# Shaping a minibinder against SSC5D

The target was SSC5D, a soluble scavenger receptor cysteine-rich domain-containing protein from the fish group Percomorphaceae. The binding site consisted mostly of loops, with a cluster of acidic side chains and a stretch of small polar and hydrophobic ones.

The target sequence, possibly a single domain: MNCISPPTMLCTQIRLAGSTQCSGRVELFNGSTWGTVCDDDWDLRDAEVVCRQLNCGTALSAPGSALFGEGADPILLDDVACSGSERFLTECQSKEMGKHNCKHNEDAGVICSGEHSF

The starting design, a helical minibinder of 83 residues: QSLEEIMDEASRLIRKMRNRRMSEARSRREWRKLRSAYRRMNRYVFAHGNLSGAQRRRVRRIAAAYRALKKRLRREFGFGSYQ

Modelled complex:
Amino acid sequence: MNCISPPTMLCTQIRLAGSTQCSGRVELFNGSTWGTVCDDDWDLRDAEVVCRQLNCGTALSAPGSALFGEGADPILLDDVACSGSERFLTECQSKEMGKHNCKHNEDAGVICSGEHSF
Amino acid sequence: QSLEEIMDEASRLIRKMRNRRMSEARSRREWRKLRSAYRRMNRYVFAHGNLSGAQRRRVRRIAAAYRALKKRLRREFGFGSYQ
């Protein structure tokens, strides 16, 4: 997943941090920096998009409240509202990138069915 | 602590916060308790892959109620900045 070159930079790249290959804090790249997602309205539909985008199967859980630790980079997305069918997280509705009323103790995560340990 | 005990704690706090008027300060204190229970619930779910259908349904109901309460408290008191 890479940023789309000019005339506009469209970045779709995401990663999971703080846990396993298929569980962790959701982070996305905005073309310049990585950043986190606030857990406001974060639900299983949003997690399904993340899990599918990363080829990690289906979403088992959409934990918030920084379950997998607080990120240190800017909070980039808030009020993410995926239908669940989107190909990329960045295609979902949300507040304008970089706009939020959150702190990192509200960082969103996912637990996917893929490499989920148990 | 068992998942049932955690879920009972979260459910009690949700009912309390839904059914009572509270000052901003009291709402923040009760919210911190609820957030703690909610996080423990999610840690339990992450650590144990073999929940019953009834347990998963209750977890989802608690998660939905938690999100609704957070949204209401943010609207009323500007939560998020103070968690």

All structures and binding outcomes here were computed predictions, not experimental observations. Each step made a change in the reference, meaning the best design up to that point, and was compared with it.

## The binder's loops and the end of helix 2

Step 1 made G80K, which the model suggested greatly hindered recognition of the target. The binder's Gly80, in the loop after helix 3, had only grazed target Asn101 and Glu106, and the lysine variant could not be placed reliably. A positive charge near a glutamate looked reasonable, so the contacts did not explain the loss. Glycine was kept.

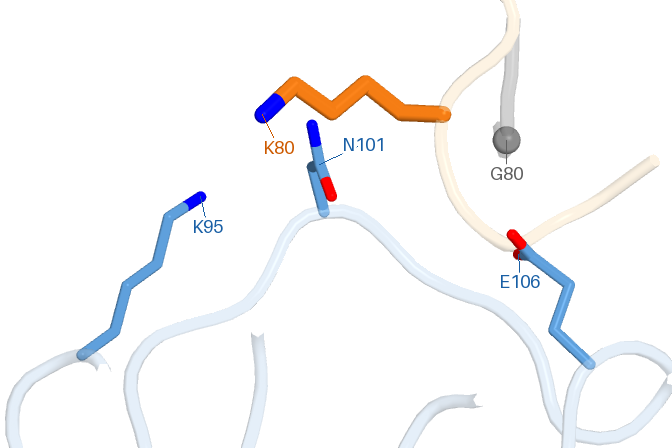
G80K laid onto the earlier design's pose, with the old residue gray, the new one orange, and target Lys95, Asn101 and Glu106 blue. Throughout, dashed lines are the polar contacts of just the one model drawn; some don't hold up in repeat predictions, and the text doesn't count them.

In step 2, G49A made the predicted interaction neither appreciably stronger nor weaker than that of the reference. The binder's loop residue Gly49 had no lasting partner, whereas alanine rested its methyl group against target Phe118. This small hydrophobic contact apparently added little, and the change was not retained.

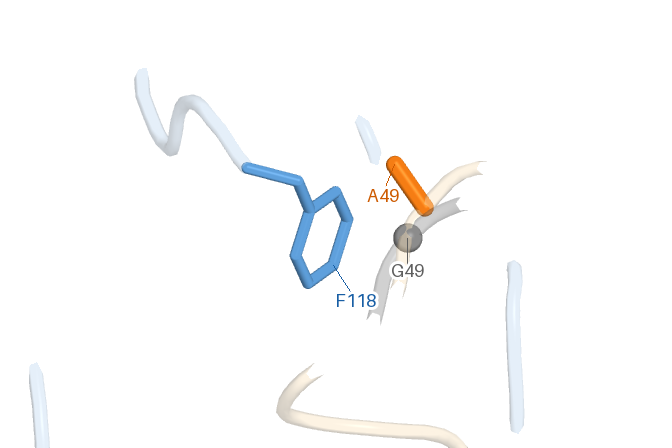
G49A beside target Phe118.

Carrying F46V in step 3, the binder was predicted to attach far more firmly. On binder helix 2, Phe46 had lain against target Ser23, Phe68 and Ile111. Valine kept the hydrophobic partners but lost Ser23, and the binder shifted. Its Tyr38 gained a hydrogen bond to target Ser61, its Asn42 met target Ile111, and its Arg56 reached target Leu60, while its Arg35 and Arg39 gave up some contact with target Ser65.

The compact side chain may have let the helices settle more favorably, spreading the benefit well beyond the changed position. This variant became the reference.

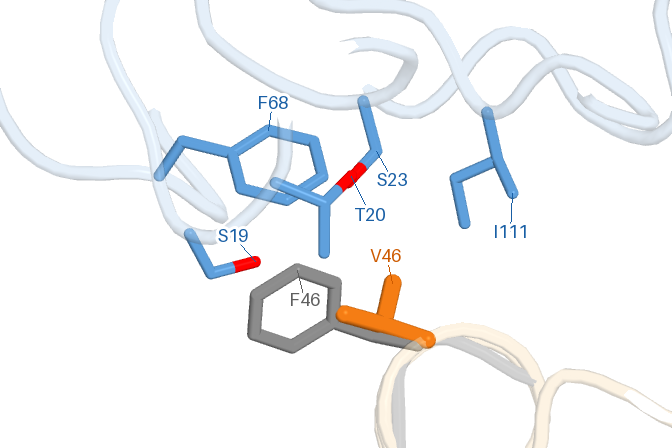
F46V with the old binder laid onto the new pose, near target Ser23, Phe68 and Ile111.

## The middle of helix 3

With A63Y in place at step 4, predicted binding fell sharply. The binder's Ala63 had nestled against target Leu44 and Ser61, and with tyrosine the model found no dependable arrangement. A space suited to a methyl group probably could not hold an aromatic ring. The change was discarded.

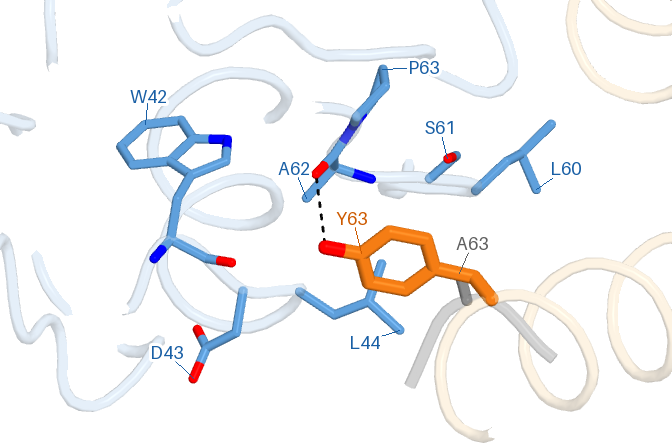
A63Y among target Trp42, Leu44, Leu60 and Ser61.

For step 5, the model suggested that A63I severely hindered recognition. Again, the fit of binder Ala63 against target Leu44 and Ser61 gave way to an uncertain pose. Isoleucine is chemically a good partner for leucine, so its branched bulk was the likelier problem. Alanine stayed.

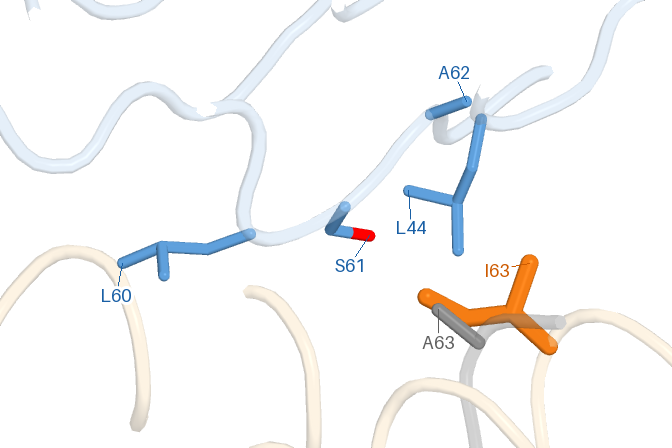
A63I beside target Leu44, Leu60, Ser61 and Ala62.

## Helix 2 and the C-terminal loop

Relative to the reference, R35Y in step 6 made the predicted interaction much weaker. Arg35, on binder helix 2, had only brushed target Ser65, while tyrosine pressed against it. Binder Arg39 lost its hydrogen bond to that serine's backbone, although binder Arg67 gained one to the backbone of target Asp41. The ring may have disturbed how helix 2 met the serine's loop, and it was not kept.

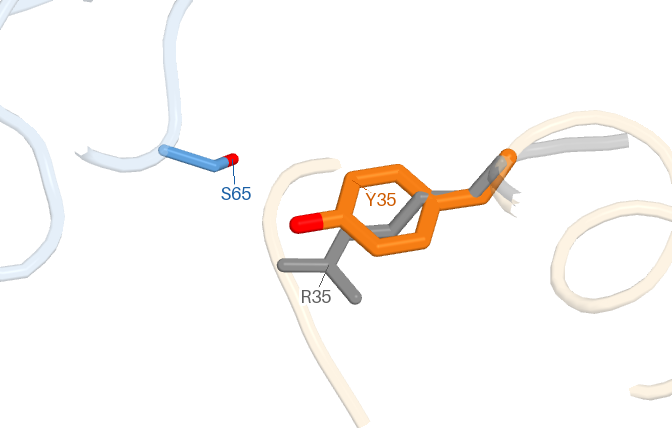
R35Y next to target Ser65.

Carrying G80K in step 7, now alongside F46V, the binder was predicted to attach more firmly. Its Gly80 had no persistent contact in this pose, and lysine just reached target Asn101 and Glu106. Attraction to the acidic region could have helped even without a stable salt bridge.

The same change had fared badly in step 1, and only F46V distinguished the two backgrounds, so the shifted pose plausibly altered what lysine could do. F46V+G80K became the reference.

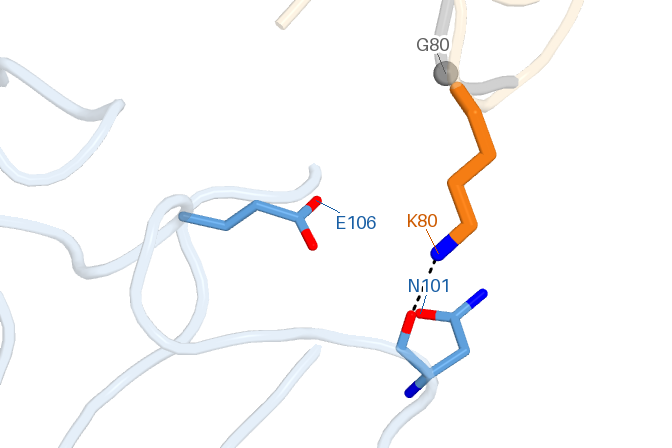
G80K near target Asn101 and Glu106.

With Y38F in place at step 8, predicted binding rose. Removing the hydroxyl from this helix 2 residue ended its hydrogen bond to target Ser61 and left the ring skimming target Ser61 and Pro63. Binder Arg35 gained a hydrogen bond to target Ser65 as the backbone of binder Gln83 lost one. Binder Asn42 and Arg74 also settled against target Pro63 and Asp40, respectively.

An interfacial hydroxyl must shed water to bond with a partner, and this one perhaps did not repay that cost. Y38F joined the reference.

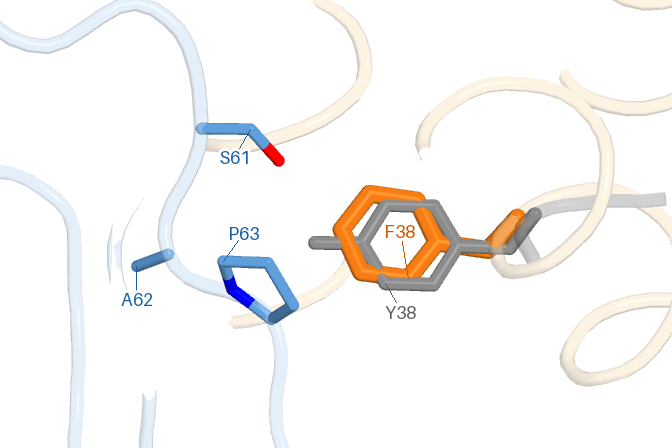
Y38F beside target Ser61, Ala62 and Pro63.

At step 9, the model suggested that V45M strongly hindered recognition. Val45, on binder helix 2, had made only glancing contact with target Leu60 and Ile111, and methionine lay against both. Binder Lys70 gained a hydrogen bond to target Ser65, and binder Arg74 a salt bridge to target Glu106. However, binder Arg35 and Arg39 lost their hydrogen bonds to target Ser65, and binder Asn42 left target Pro63. The longer side chain may have improved its own packing by displacing its helix. Valine was retained.

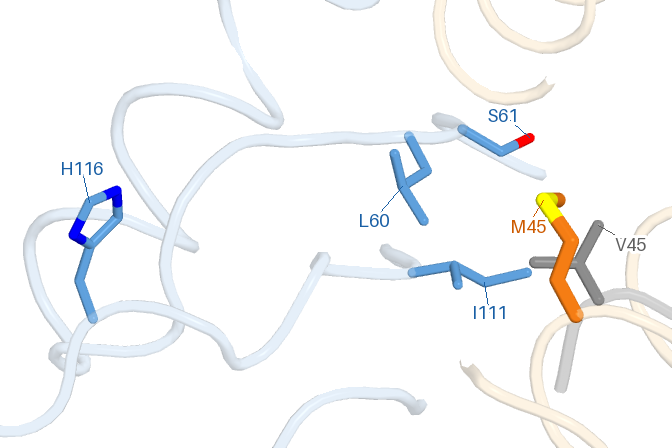
V45M among target Leu60, Ser61, Ile111 and His116.

In step 10, V46Q made the computed interaction far weaker than that of the reference. Binder Val46 had sat against target Phe68 and Ile111, whereas the glutamine variant had no trustworthy placement. A flexible polar amide was probably a poor match for that hydrophobic surface, and the change was dropped.

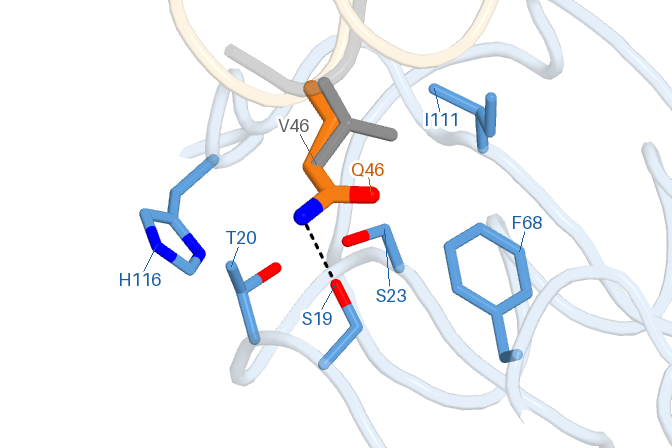
V46Q near target Ser19, Ser23, Phe68 and Ile111.

## Polar side chains along helices 2 and 3

Carrying R74N in step 11, the binder was expected to attach about as firmly as before. Its Arg74, on helix 3, had formed salt bridges with target Asp40, Asp41 and Asp79, while asparagine held no steady contact. Target Ser65 exchanged a hydrogen bond with binder Arg35 for one with the backbone of binder Gln83. Salt bridges compete with water and restrict long side chains, which may explain why these were dispensable. The reference was unchanged.

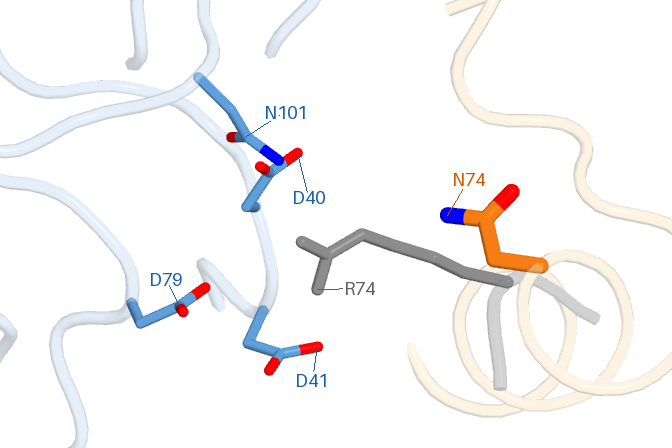
R74N with target Asp40, Asp41, Asp79 and Asn101.

With N42L in place at step 12, modelled binding fell steeply. Asn42, on binder helix 2, had hydrogen-bonded to target Ser61 while fitting against target Pro63, Leu67 and Ile111. Leucine yielded no reliable complex. It is similar in size but differs in shape and cannot form that bond, so the amide seemed important despite its hydrophobic neighbors. Asparagine stayed.

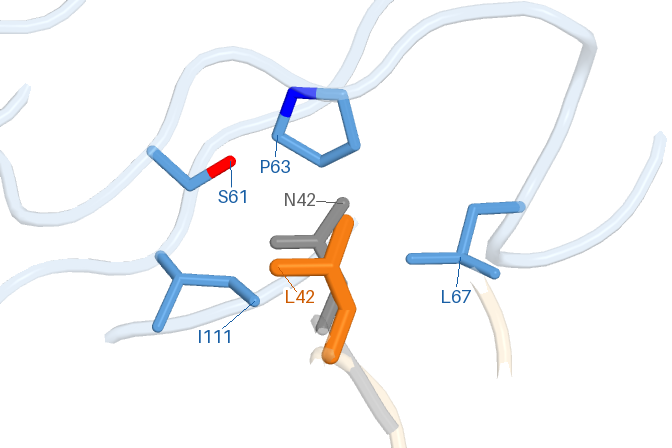
N42L among target Ser61, Pro63, Leu67 and Ile111.

For step 13, the model suggested that R56Q had essentially no effect on recognition. At this position on binder helix 3, both arginine and glutamine leaned on target Leu60. The contact probably relied on the methylene groups they share, with little need for a charge. The reference kept arginine.

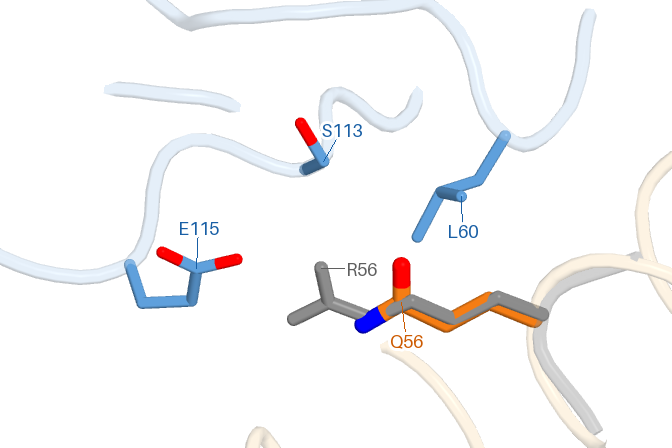
R56Q near target Leu60, Ser113 and Glu115.

Relative to the reference, R67N in step 14 made the predicted interaction stronger. Arg67, on binder helix 3, had lain against target Trp42 and Asp43 and hydrogen-bonded to the Trp42 backbone. Asparagine kept that bond and the Asp43 contact, and added a bond to the backbone of target Leu44. Binder Lys70 gained a hydrogen bond to the backbone of target Asp39, and binder Lys71 and Lys80 settled against target Asp43 and Glu106, respectively. In exchange, binder Arg35 lost its bond to target Ser65, and binder Asn42 left target Pro63.

A short amide can both donate and accept hydrogen bonds, which probably suited this stretch of target backbone better than a long, charged side chain did. R67N was carried forward.

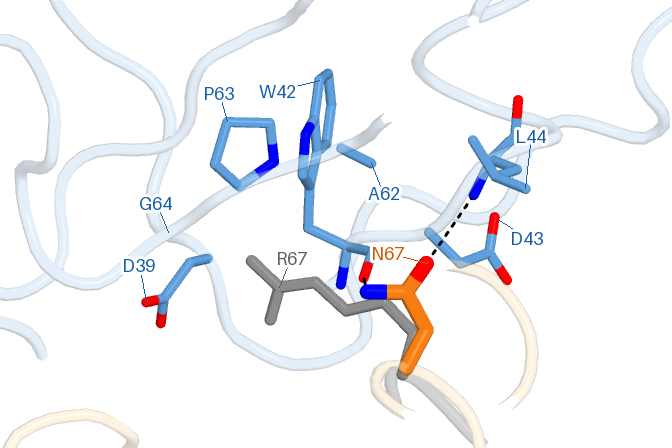
R67N beside target Asp39, Trp42, Asp43 and Leu44.

## Across the binding face

Carrying R39M in step 15, the binder was predicted to attach with roughly equal firmness. Its Arg39, on helix 2, had touched target Leu67 and hydrogen-bonded to the backbone of target Ser65. Methionine preserved only the leucine contact, suggesting that the bond was worth little or that hydrophobic packing made up for it. The change was not adopted.

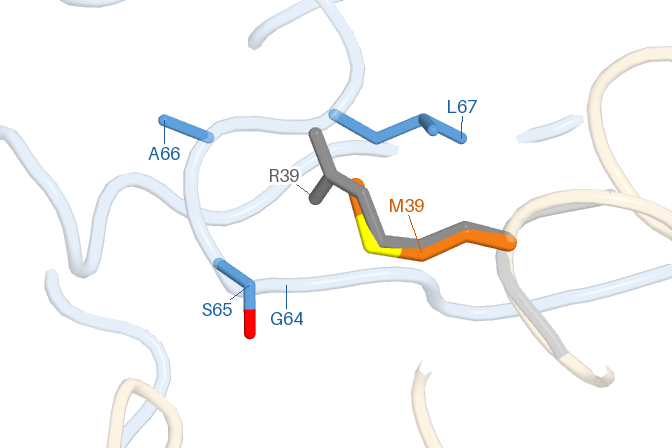
R39M alongside target Gly64, Ser65, Ala66 and Leu67.

With K80R in place at step 16, computed binding stayed about level. By now the binder's Lys80 formed salt bridges with target Asp40 and Glu106 and hydrogen bonds with target Asn101. Arginine kept the salt bridges alone, and binder Asn67 lost its bond to the backbone of target Trp42. Positive charge therefore seemed more important here than the exact hydrogen bonds. Lysine remained.

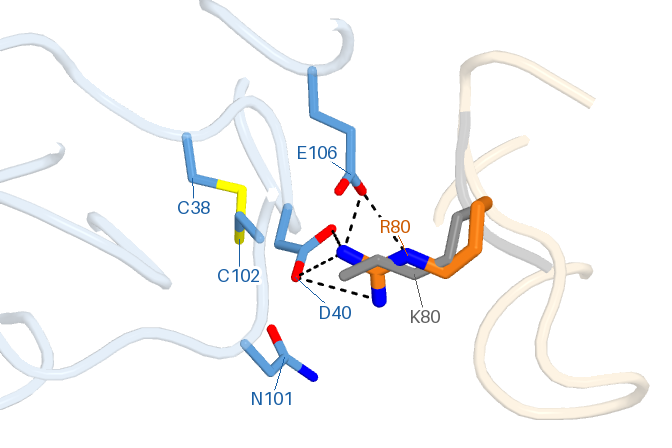
K80R near target Asp40, Asn101 and Glu106.

At step 17, the model suggested that A63R greatly hindered recognition. Binder Ala63 still fitted against target Leu44 and Ser61, and arginine left the pose unresolved. Aromatic, aliphatic and charged replacements had all fared alike, pointing to lack of room as the common cause. Alanine was kept.

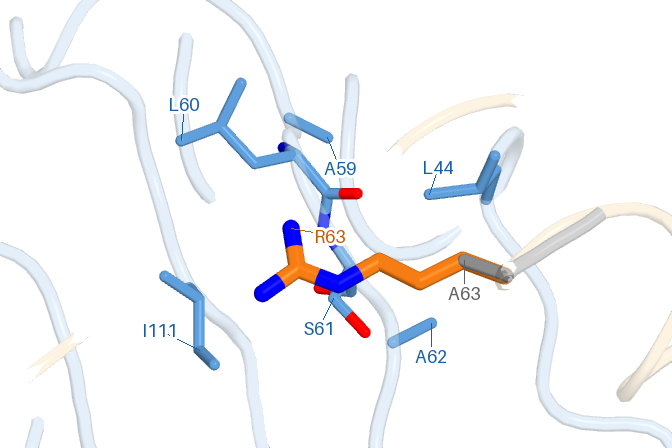
A63R laid onto the earlier design's pose, among target Leu44, Leu60, Ser61 and Ile111.

In step 18, R39S left the predicted interaction about as strong as that of the reference. Serine lost the bond from binder Arg39 to the backbone of target Ser65 and scarcely reached target Leu67. Since neither bond nor packing was much missed, this position probably contributed little, which would also account for the methionine result. The reference stood.

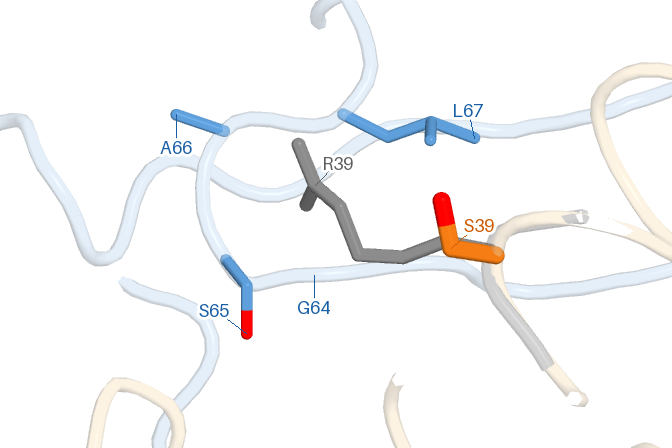
R39S alongside target Gly64, Ser65, Ala66 and Leu67.

Carrying V46H in step 19, the binder was expected to attach with much the same firmness. Histidine kept valine's contact with target Phe68, traded target Ile111 for Thr20, and hydrogen-bonded to target Ser19. Binder Lys80 also stopped packing against target Glu106. The new polar contact may have offset the lost packing, so neither size nor polarity alone explained why phenylalanine and glutamine had fared worse. Valine was retained.

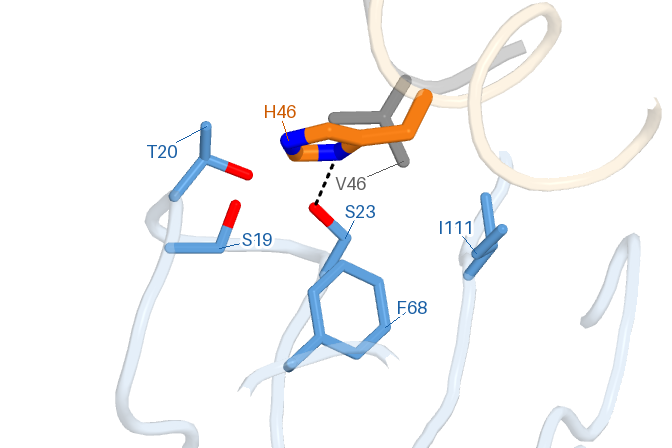
V46H among target Ser19, Thr20, Phe68 and Ile111.

## The interface as a whole

The best design carried Y38F+F46V+R67N+G80K. It was predicted to bind far better than the starting design, and its interface was modelled with confidence.

Its sequence: QSLEEIMDEASRLIRKMRNRRMSEARSRREWRKLRSAFRRMNRYVVAHGNLSGAQRRRVRRIAAAYNALKKRLRREFGFKSYQ

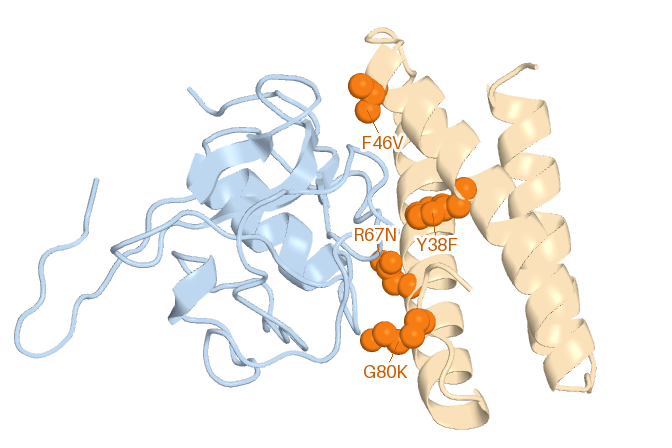
The whole final complex, with the target pale blue, the binder pale orange, and the side chains that differ from the start as orange spheres.

Toward the target's acidic loops, the predictions favored a short amide at binder position 67, bonded to the backbone of target Trp42 and Leu44. They also favored lysine or arginine at binder position 80, facing target Asp40 and Glu106, although lysine helped only once F46V was present. Binder Lys70 and Lys71 formed further salt bridges but were never varied, while the arginines at binder positions 39, 56 and 74 could each be replaced with little predicted effect.

Elsewhere, the predictions favored a precise fit: alanine at binder position 63 against target Leu44 and Ser61, asparagine at 42 bonded to target Ser61, and phenylalanine over tyrosine at 38. Binder position 46 was best served by valine against target Phe68 and Ile111, or about equally by histidine bonded to target Ser19. The binder residues to avoid, according to the model, were anything bulky at 63, tyrosine at 35, leucine at 42, methionine at 45, and phenylalanine or glutamine at 46.